# Side-chain substitutions in an antibody Fv against Imm1

## The starting design

The design is an antibody Fv modelled against immunity protein Imm1 from Streptomyces ipomoeae. Nothing here has been measured: the structures and the effects of every substitution come from computational prediction.

Target: MLARYFDPEADEPRERTVTDAAEVATLLVELTGMGAGSGRGAPALELEADNGSALSIGPTPHGDVLLWTDPLEDTFHSIGDRSREGTVVFDYFGSYTEVPMESVVPRELALGAARAFLTTGSPVTEELTFEPD

Starting design: VH: EVQLQESGPSLVKPSQTLSLTCSVTGDSVTSHSRSWIRKFPGNKLEYMGYIIEDGNPYYHPSLKSRISITRDTSKNQYYLQLNSVTTEDTATYYCASLPSGVWGAGTTVTVSS VL: DIVLTQSPATLSVTPGDSVSLSCRASQSVKNFLHWYQQKSHESPRLLIKYTDQLHSGIPSRFSGSGSGTDFTLSINSVETEDFGMYFCQQDRRRLYTFGGGTKLEIK

Co-folded model of the target and the binder:
């Protein structure tokens, strides 16, 4: 599956094929280390399925934010703990992206969604809630 | 510092295979996604396809049955092969790395009997 | 396919004028929209990437704006070297496409 992210140091997009959630986990660790100086947070990772759907994972110090576009172009966001207040920030291909803290989920749930997406083209799992934008 | 340069025939007969080479200098061919784009008479640009850092190619669906993009890392080159050409394939062909903005100079290919 | 429709097809201006070039996508491309300039007998040159990011070495009189389906390239105080073709390009979907172009010419 095609994975894309913005490299803020090179000022360029990067693309590679990923085949499993372990490769996604390695990339997320690398991306988390890249955003320290930009003021936009860590760069998002975006997976693109053959059916035209996409899963974006925005790493933050508090966990990951998941954004999903399905094959019909409907958009969804992850929901973690709704009682959490404030916002988190990540870098979506050079765009400062600020979202509610309630959208943040633990890394292990983000990786579960990535695994489902790699296998089926859908990030939907029993452990993770997506809501329409 | 990074340069891309196209090479290949300027004239190809209908039904033949068009083969172009892009030579990369100042960078490894595997460091970025590498593209083939063509410009038709009348200033229309077409994104033909590209090969990503790991060597997997992606093609425009209208060309998928007759296009191949490959590379040779030891020569630091990547290639376009377009089968069964017609006069409608007459264009200026560019190798490029997009959106990073590095383009070759372009090579004009005429398909004619 | 995502179709990119550029307007106007031709824009005739005097140096010193400020202009805006439009690119409209048939479906959302998020921020995955880029602008290129091509002068006669030259290769295309990247001006703007990801909607509004000015490419290194491009004069600050160029700027980009928009989102989703509607995008604008602006040139503040056109200079004589700015005449030529301008193309938008999207890479949100693997059917990457170019717009039909806008010709910026001297009045």
């Amino acid at each position: 599956m095609l994975a894309r992210y913005f490299d803020p140091e090179a000022d360029e997009p990067r693309e590679r094929t990923v085949t499993d959630a372990a490769e996604v986990a390695t990339l997320l660790v690398e991306l988390t280390g890249m955003g320290a100086g930009s003021g936009r947070g860590a760069p998002a990772l975006e997976l693109e399925a053959d059916n035209g759907s996409a899963l974006s994972i925005g790493p933050t110090p508090h966990g990951d934010v998941l954004l999903w576009t399905d094959p019909l172009e409907d958009t969804f966001h992850s929901i973690g703990d709704r009682s959490r207040e404030g916002t988190v920030v990540f870098d979506y291909f050079g765009s400062y992206t600020e979202v509610p803290m309630e959208s943040v989920v633990p890394r292990e749930l983000a990786l579960g969604a990535a695994r489902a997406f790699l296998t089926t083209g859908s990030p939907v799992t029993e452990e993770l809630t997506f809501e329409p934008d | 510092e990074v340069q891309l340069q196209e090479s290949g025939p300027s004239l190809v007969k209908p039904s033949q295979t068009l083969s172009l080479t892009c030579s990369v200098t100042g960078d490894s061919v595997t460091s970025h996604s590498r593209s083939w784009i063509r410009k038709f008479p009348g200033n229309k640009l077409e994104y033909m396809g590209y090969i990503i850092e790991d060597g997997n190619p992606y093609y425009h669906p209208s060309l998928k049955s007759r296009i191949s993009i490959t590379r040779d890392t030891s020569k630091n080159q990547y290639y376009l092969q377009l089968n069964s050409v017609t006069t409608e394939d007459t264009a200026t062909y560019y190798c490029a790395s997009l959106p990073s903005g590095v383009w070759g100079a372009g090579t004009t290919v005429t398909v004619s009997s | 396919d995502i179709v990119l429709t550029q307007s106007p097809a031709t824009l005739s201006v005097t140096p010193g004028d400020s202009v805006s070039l439009s690119c409209r996508a048939s479906q959302s491309v998020k921020n995955f929209l880029h602008w290129y300039q091509q002068k006669s007998h030259e290769s295309p040159r990247l001006l703007i990437k990801y909607t509004d990011q000015l490419h290194s070495g491009i004069p600050s009189r160029f700027s980009g704006s928009g989102s989703g389906t509607d995008f604008t390239l602006s040139i503040n105080s056109v200079e004589t070297e700015d005449f030529g073709m301008y193309f938008c390009q999207q890479d949100r979907r693997r059917l990457y496409t170019f717009g039909g172009g806008t010709k910026l010419e001297i009045k």

Binder residues are marked HC (heavy chain) or LC (light chain) and numbered sequentially along each chain, not by an antibody scheme. Residues without a chain label belong to the target.

The Fv sits mostly on β-strands. The heavy chain follows the stretch from E12 to T17, with HC I52 and HC Y58 resting on L2. Light-chain CDR-L1 and CDR-L2 gather around the aromatic residues F6, Y92 and F93. In CDR-L3, LC D91 pairs with R4, while LC R92, R93 and R94 face an acidic patch that includes E48, D50 and E73.

## Step 1: HC P99→G

Predicted affinity rises with HC P99→G, in CDR-H3. The proline packs against P13, whereas glycine hardly reaches it. Elsewhere, LC K30 gains a hydrogen bond to Y92 and LC K49 loses one to the D11 backbone.

Less packing does not explain an improvement, but glycine's flexible backbone may let the loop settle more comfortably. The substitution is carried forward.

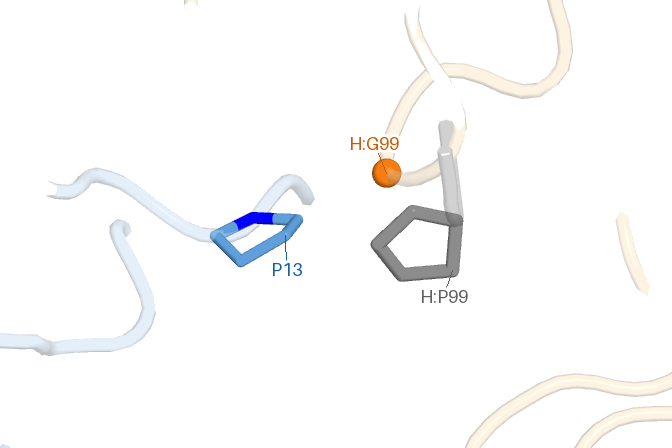
HC P99→G beside target P13, with the old side chain in gray, the new one in orange and target residues in blue. Dashes in these pictures mark polar contacts in a single prediction; the discussion ignores those that don't recur across predictions.

## Step 2: LC K30→V

LC K30→V, in CDR-L1, leaves predicted affinity about the same. Lysine hydrogen-bonds to Y92 and packs against it, while the shorter valine only grazes the ring. LC K49 picks up packing on D11. The lysine's contacts appear dispensable, but valine offers no advantage and is not kept.

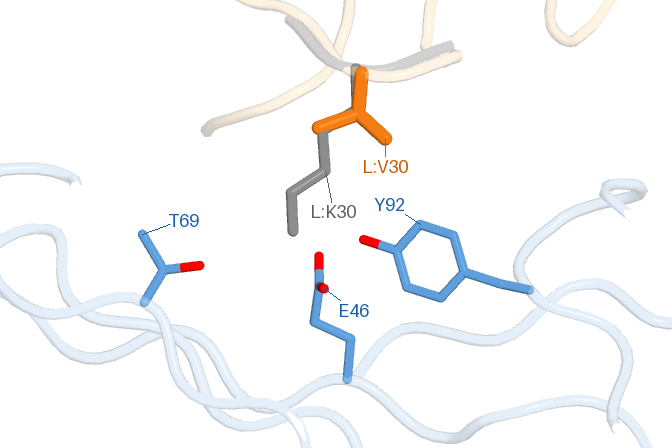
LC K30→V with target E46, T69 and Y92.

## Step 3: LC F32→H

The calculation favors LC F32→H, also in CDR-L1. Phenylalanine lies against R4, Y92 and F93. Histidine gives up R4, keeps both aromatic neighbors and adds a hydrogen bond to Y92, as LC K30 loses its own.

An imidazole ring can both pack and hydrogen-bond, which plausibly suits a tyrosine partner. LC H32 joins HC G99 in the best design so far.

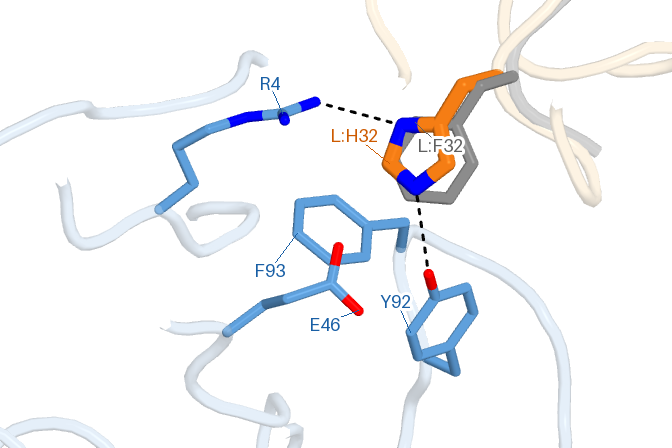
LC F32→H with target R4, E46, Y92 and F93.

## Step 4: HC H32→Y and LC H32→F

With HC H32→Y and LC H32→F together, predicted affinity falls sharply. In CDR-H1, tyrosine packs on E12 and R14 but lacks the histidine's hydrogen bond to E12. On the light chain, phenylalanine retains the aromatic packing without bonding to Y92. LC K30 gains hydrogen bonds to T69 and Y92, while HC Y50 stops packing on E15.

The light-chain substitution undoes step 3, so it probably accounts for part of the drop; the tyrosine is not tested alone. Both histidines stay.

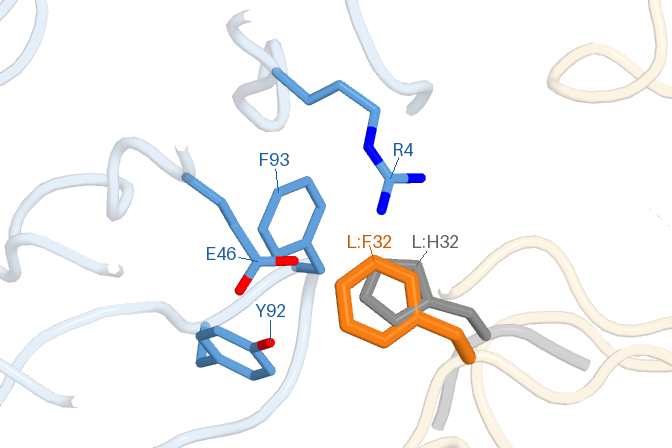
LC H32→F with target R4, E46, Y92 and F93.

## Step 5: HC H32→Q and HC E53→Y

The design carrying HC H32→Q and HC E53→Y ranks lower. Glutamine reproduces the histidine's hydrogen bond and packing with E12. In CDR-H2, tyrosine forfeits the glutamate's salt bridge to R14 and merely brushes E15 and R16.

The missing charge pair is a plausible cause, although the substitutions cannot be separated, and HC Y50 and LC R94 also lose contacts with E15 and E48, respectively. Neither change is adopted.

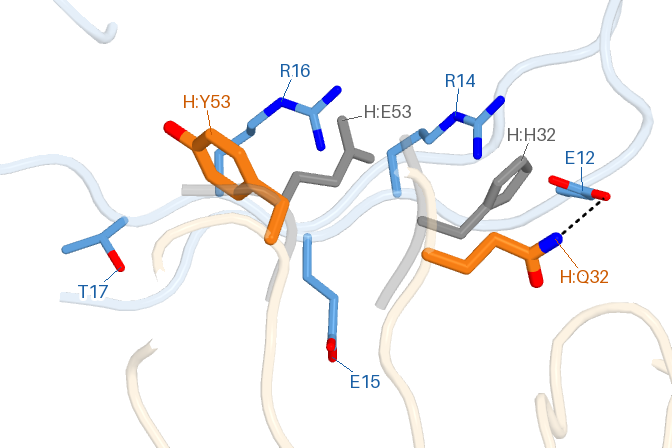
HC H32→Q and HC E53→Y with target E12, R14, E15, R16 and T17.

## Step 6: LC R94→P

LC R94→P makes little difference to the ranking. This CDR-L3 arginine forms salt bridges with E48 and D50 and a backbone hydrogen bond to E48. Proline, with neither a charge nor a backbone NH, retains only the packing on L2.

The contacts alone would suggest a loss. Exposed salt bridges may contribute little because water competes for the charges. Arginine stays.

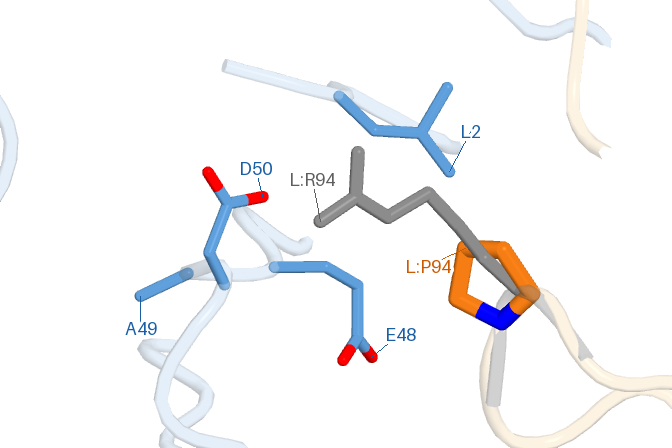
LC R94→P with target L2, E48, A49 and D50.

## Step 7: HC Y50→E

Predicted affinity is essentially unchanged by HC Y50→E, in CDR-H2. Tyrosine packs on E15 and hydrogen-bonds to it, whereas glutamate puts a negative charge beside that acid. LC R94 also loses contacts with L2 and E48, and LC K30 gains a hydrogen bond to T69. Why the like charges are tolerated is not evident from the contacts. The tyrosine is retained.

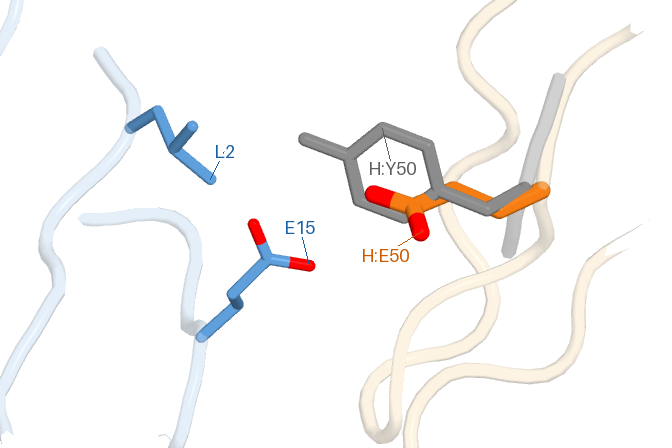
HC Y50→E with target L2 and E15.

## Step 8: LC K30→F and LC L95→P

Together, LC K30→F and LC L95→P are expected to enhance affinity. Phenylalanine gives up the lysine's current salt bridge to E46 but still packs on Y92. At LC position 95, neither leucine nor proline contacts the target consistently. LC Q27 gains a hydrogen bond to E73 and LC K49 packs on D11, while HC Y50 lets go of E15 and LC R92 loses its backbone bond to R4.

An aromatic ring may fit Y92 better than lysine or valine, or proline may steady CDR-L3. Neither can be credited alone, and both enter the best design so far.

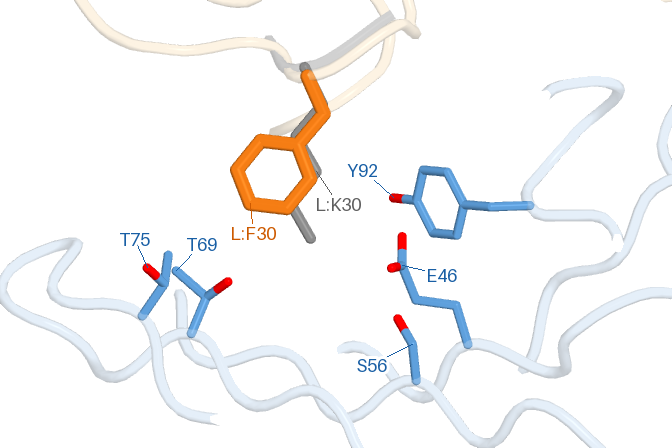
LC K30→F with target E46, S56, T69, T75 and Y92.

## Step 9: HC D54→Y and LC D91→E

Combining HC D54→Y with LC D91→E is disfavored by the calculation. The CDR-H2 aspartate hydrogen-bonds to both the side chain and backbone of T17. Tyrosine instead bonds to R16 and packs on R16 and T17. LC E91 preserves the salt bridge and backbone bond to R4.

A short acid may suit T17 better than a bulky ring, though the longer glutamate could also carry a cost. Both aspartates remain.

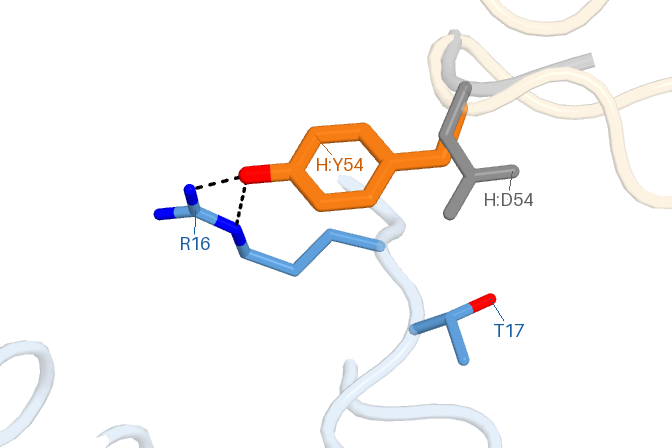
HC D54→Y with target R16 and T17.

## Step 10: HC N56→Y

After HC N56→Y, the design ranks about level with the best so far. The CDR-H2 asparagine hydrogen-bonds to T17, which tyrosine scarcely touches. New packing by HC D54 on T17 and HC H32 on E12 may compensate, or the bond may simply matter little. The substitution is set aside.

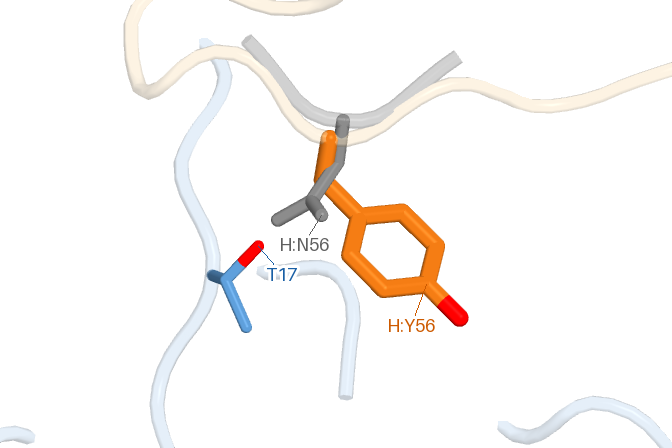
HC N56→Y with target T17.

## Step 11: HC Y58→F

The calculation is indifferent to HC Y58→F. Either ring packs on L2 from CDR-H2, suggesting that this contact relies on nonpolar surface and has no need of the hydroxyl. Tyrosine is kept.

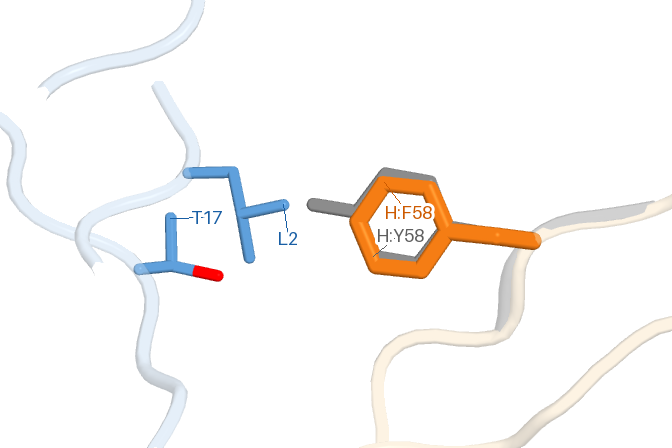
HC Y58→F with target L2 and T17.

## Step 12: HC G99→R

HC G99→R is expected to reduce affinity. Glycine only skims D11, E12 and P13. Arginine packs on P13 and E15 and forms a salt bridge with E15, but it also brings positive charge close to R4. LC K49 loses its packing on D11.

Repulsion or crowding may outweigh the new contacts. Both proline and arginine touch more of the target here, yet glycine outranks them and stays.

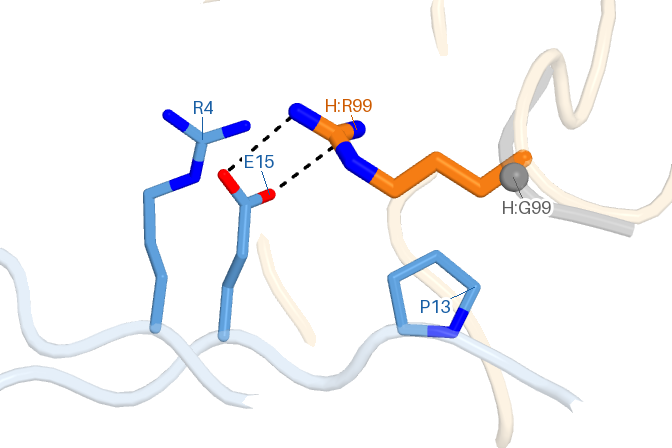
HC G99→R with target R4, P13 and E15.

## Step 13: LC N31→H and LC R94→V

Predicted affinity is far lower with LC N31→H and LC R94→V. In CDR-L1, histidine keeps the asparagine's hydrogen bonds to the Y92 and F93 backbone and extends its packing to S95. Valine replaces the salt bridges to E48 and D50 with a backbone bond to E48. LC F30 loses its packing on Y92 and LC D91 its salt bridge to R4, while the heavy chain gains contacts with E12, R14 and E15.

Because proline is tolerated at LC position 94 in step 6, lost charge alone is an unconvincing explanation. The pair may unsettle the surrounding light-chain contacts, and it is dropped.

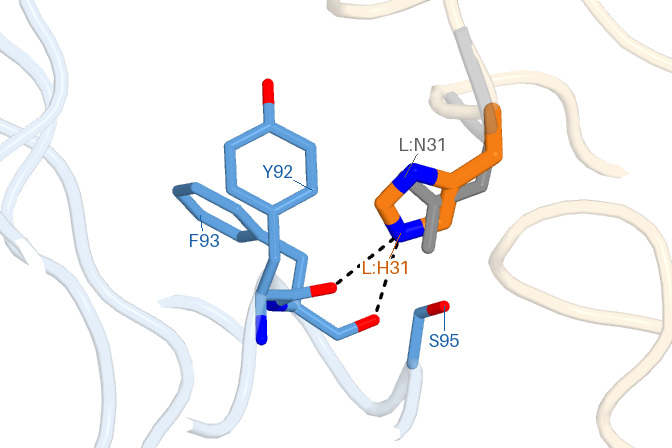
LC N31→H with target Y92, F93 and S95.

## Step 14: LC R92→Y and LC Y96→D

Predicted affinity falls when LC R92→Y accompanies LC Y96→D in CDR-L3. Tyrosine keeps the arginine's hydrogen bond to T69 and adds a backbone bond to R4, but cannot maintain its salt bridge to E46. LC Y96 lightly touches L2, R4, E15 and E48, whereas aspartate makes no lasting contact. The salt bridges from LC D91 to R4 and LC R93 to E73 also disappear, though the heavy chain gains contacts with R14 and E15.

Making the loop more negative beside an acidic surface may be the problem, but the individual effects are unresolved. Neither substitution is kept.

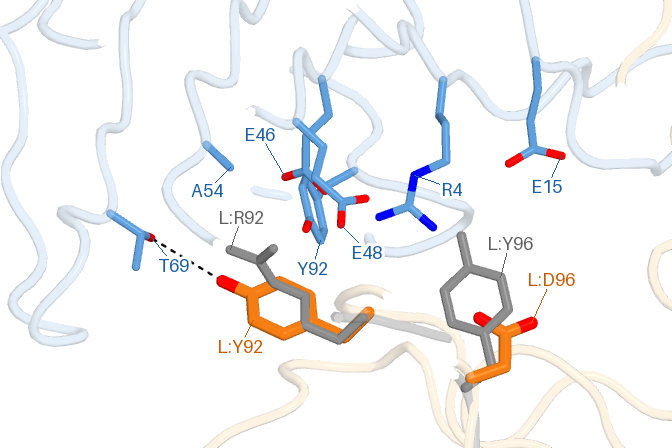
LC R92→Y and LC Y96→D with target R4, E15, E46, E48, A54, T69 and Y92.

## The best design overall

The best design comes from step 8 and carries HC P99→G, LC K30→F, LC F32→H and LC L95→P. It ranks far higher than the start, and its interface is predicted with confidence.

Final design: VH: EVQLQESGPSLVKPSQTLSLTCSVTGDSVTSHSRSWIRKFPGNKLEYMGYIIEDGNPYYHPSLKSRISITRDTSKNQYYLQLNSVTTEDTATYYCASLGSGVWGAGTTVTVSS VL: DIVLTQSPATLSVTPGDSVSLSCRASQSVFNHLHWYQQKSHESPRLLIKYTDQLHSGIPSRFSGSGSGTDFTLSINSVETEDFGMYFCQQDRRRPYTFGGGTKLEIK

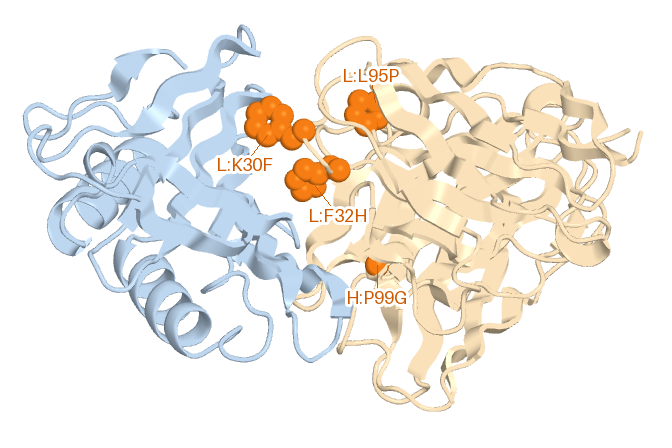
The whole final complex, with the target in pale blue, the binder in pale orange and side chains that differ from the start as orange spheres.

## What Imm1 wants from a binder

Around Y92 and F93, the predictions favor rings combined with hydrogen bonding. LC H32 has the clearest support, alongside LC N31, LC Y50 and LC F30, whose benefit is seen only together with LC P95.

Along E12 to T17, the favored design places polar HC H32 and HC S33 against E12 and E15, acidic HC E53 against R14, and short HC D54 against T17. HC I52 and either tyrosine or phenylalanine at HC position 58 cover L2. Glycine is preferred at HC position 99.

In CDR-L3, it pairs LC D91 with R4, LC R92 with E46 and LC R93 with E73. These assignments, like those along the heavy-chain strand contact, rest on modelled contacts and paired substitutions. HC positions 50 and 56 and LC position 94 each tolerate a very different residue without predicted gain.

The predictions argue against a long positive side chain near R4. More tentatively, they disfavor tyrosine in place of HC H32, HC E53 or HC D54, and combinations that break the R4 salt bridge or make CDR-L3 more negative.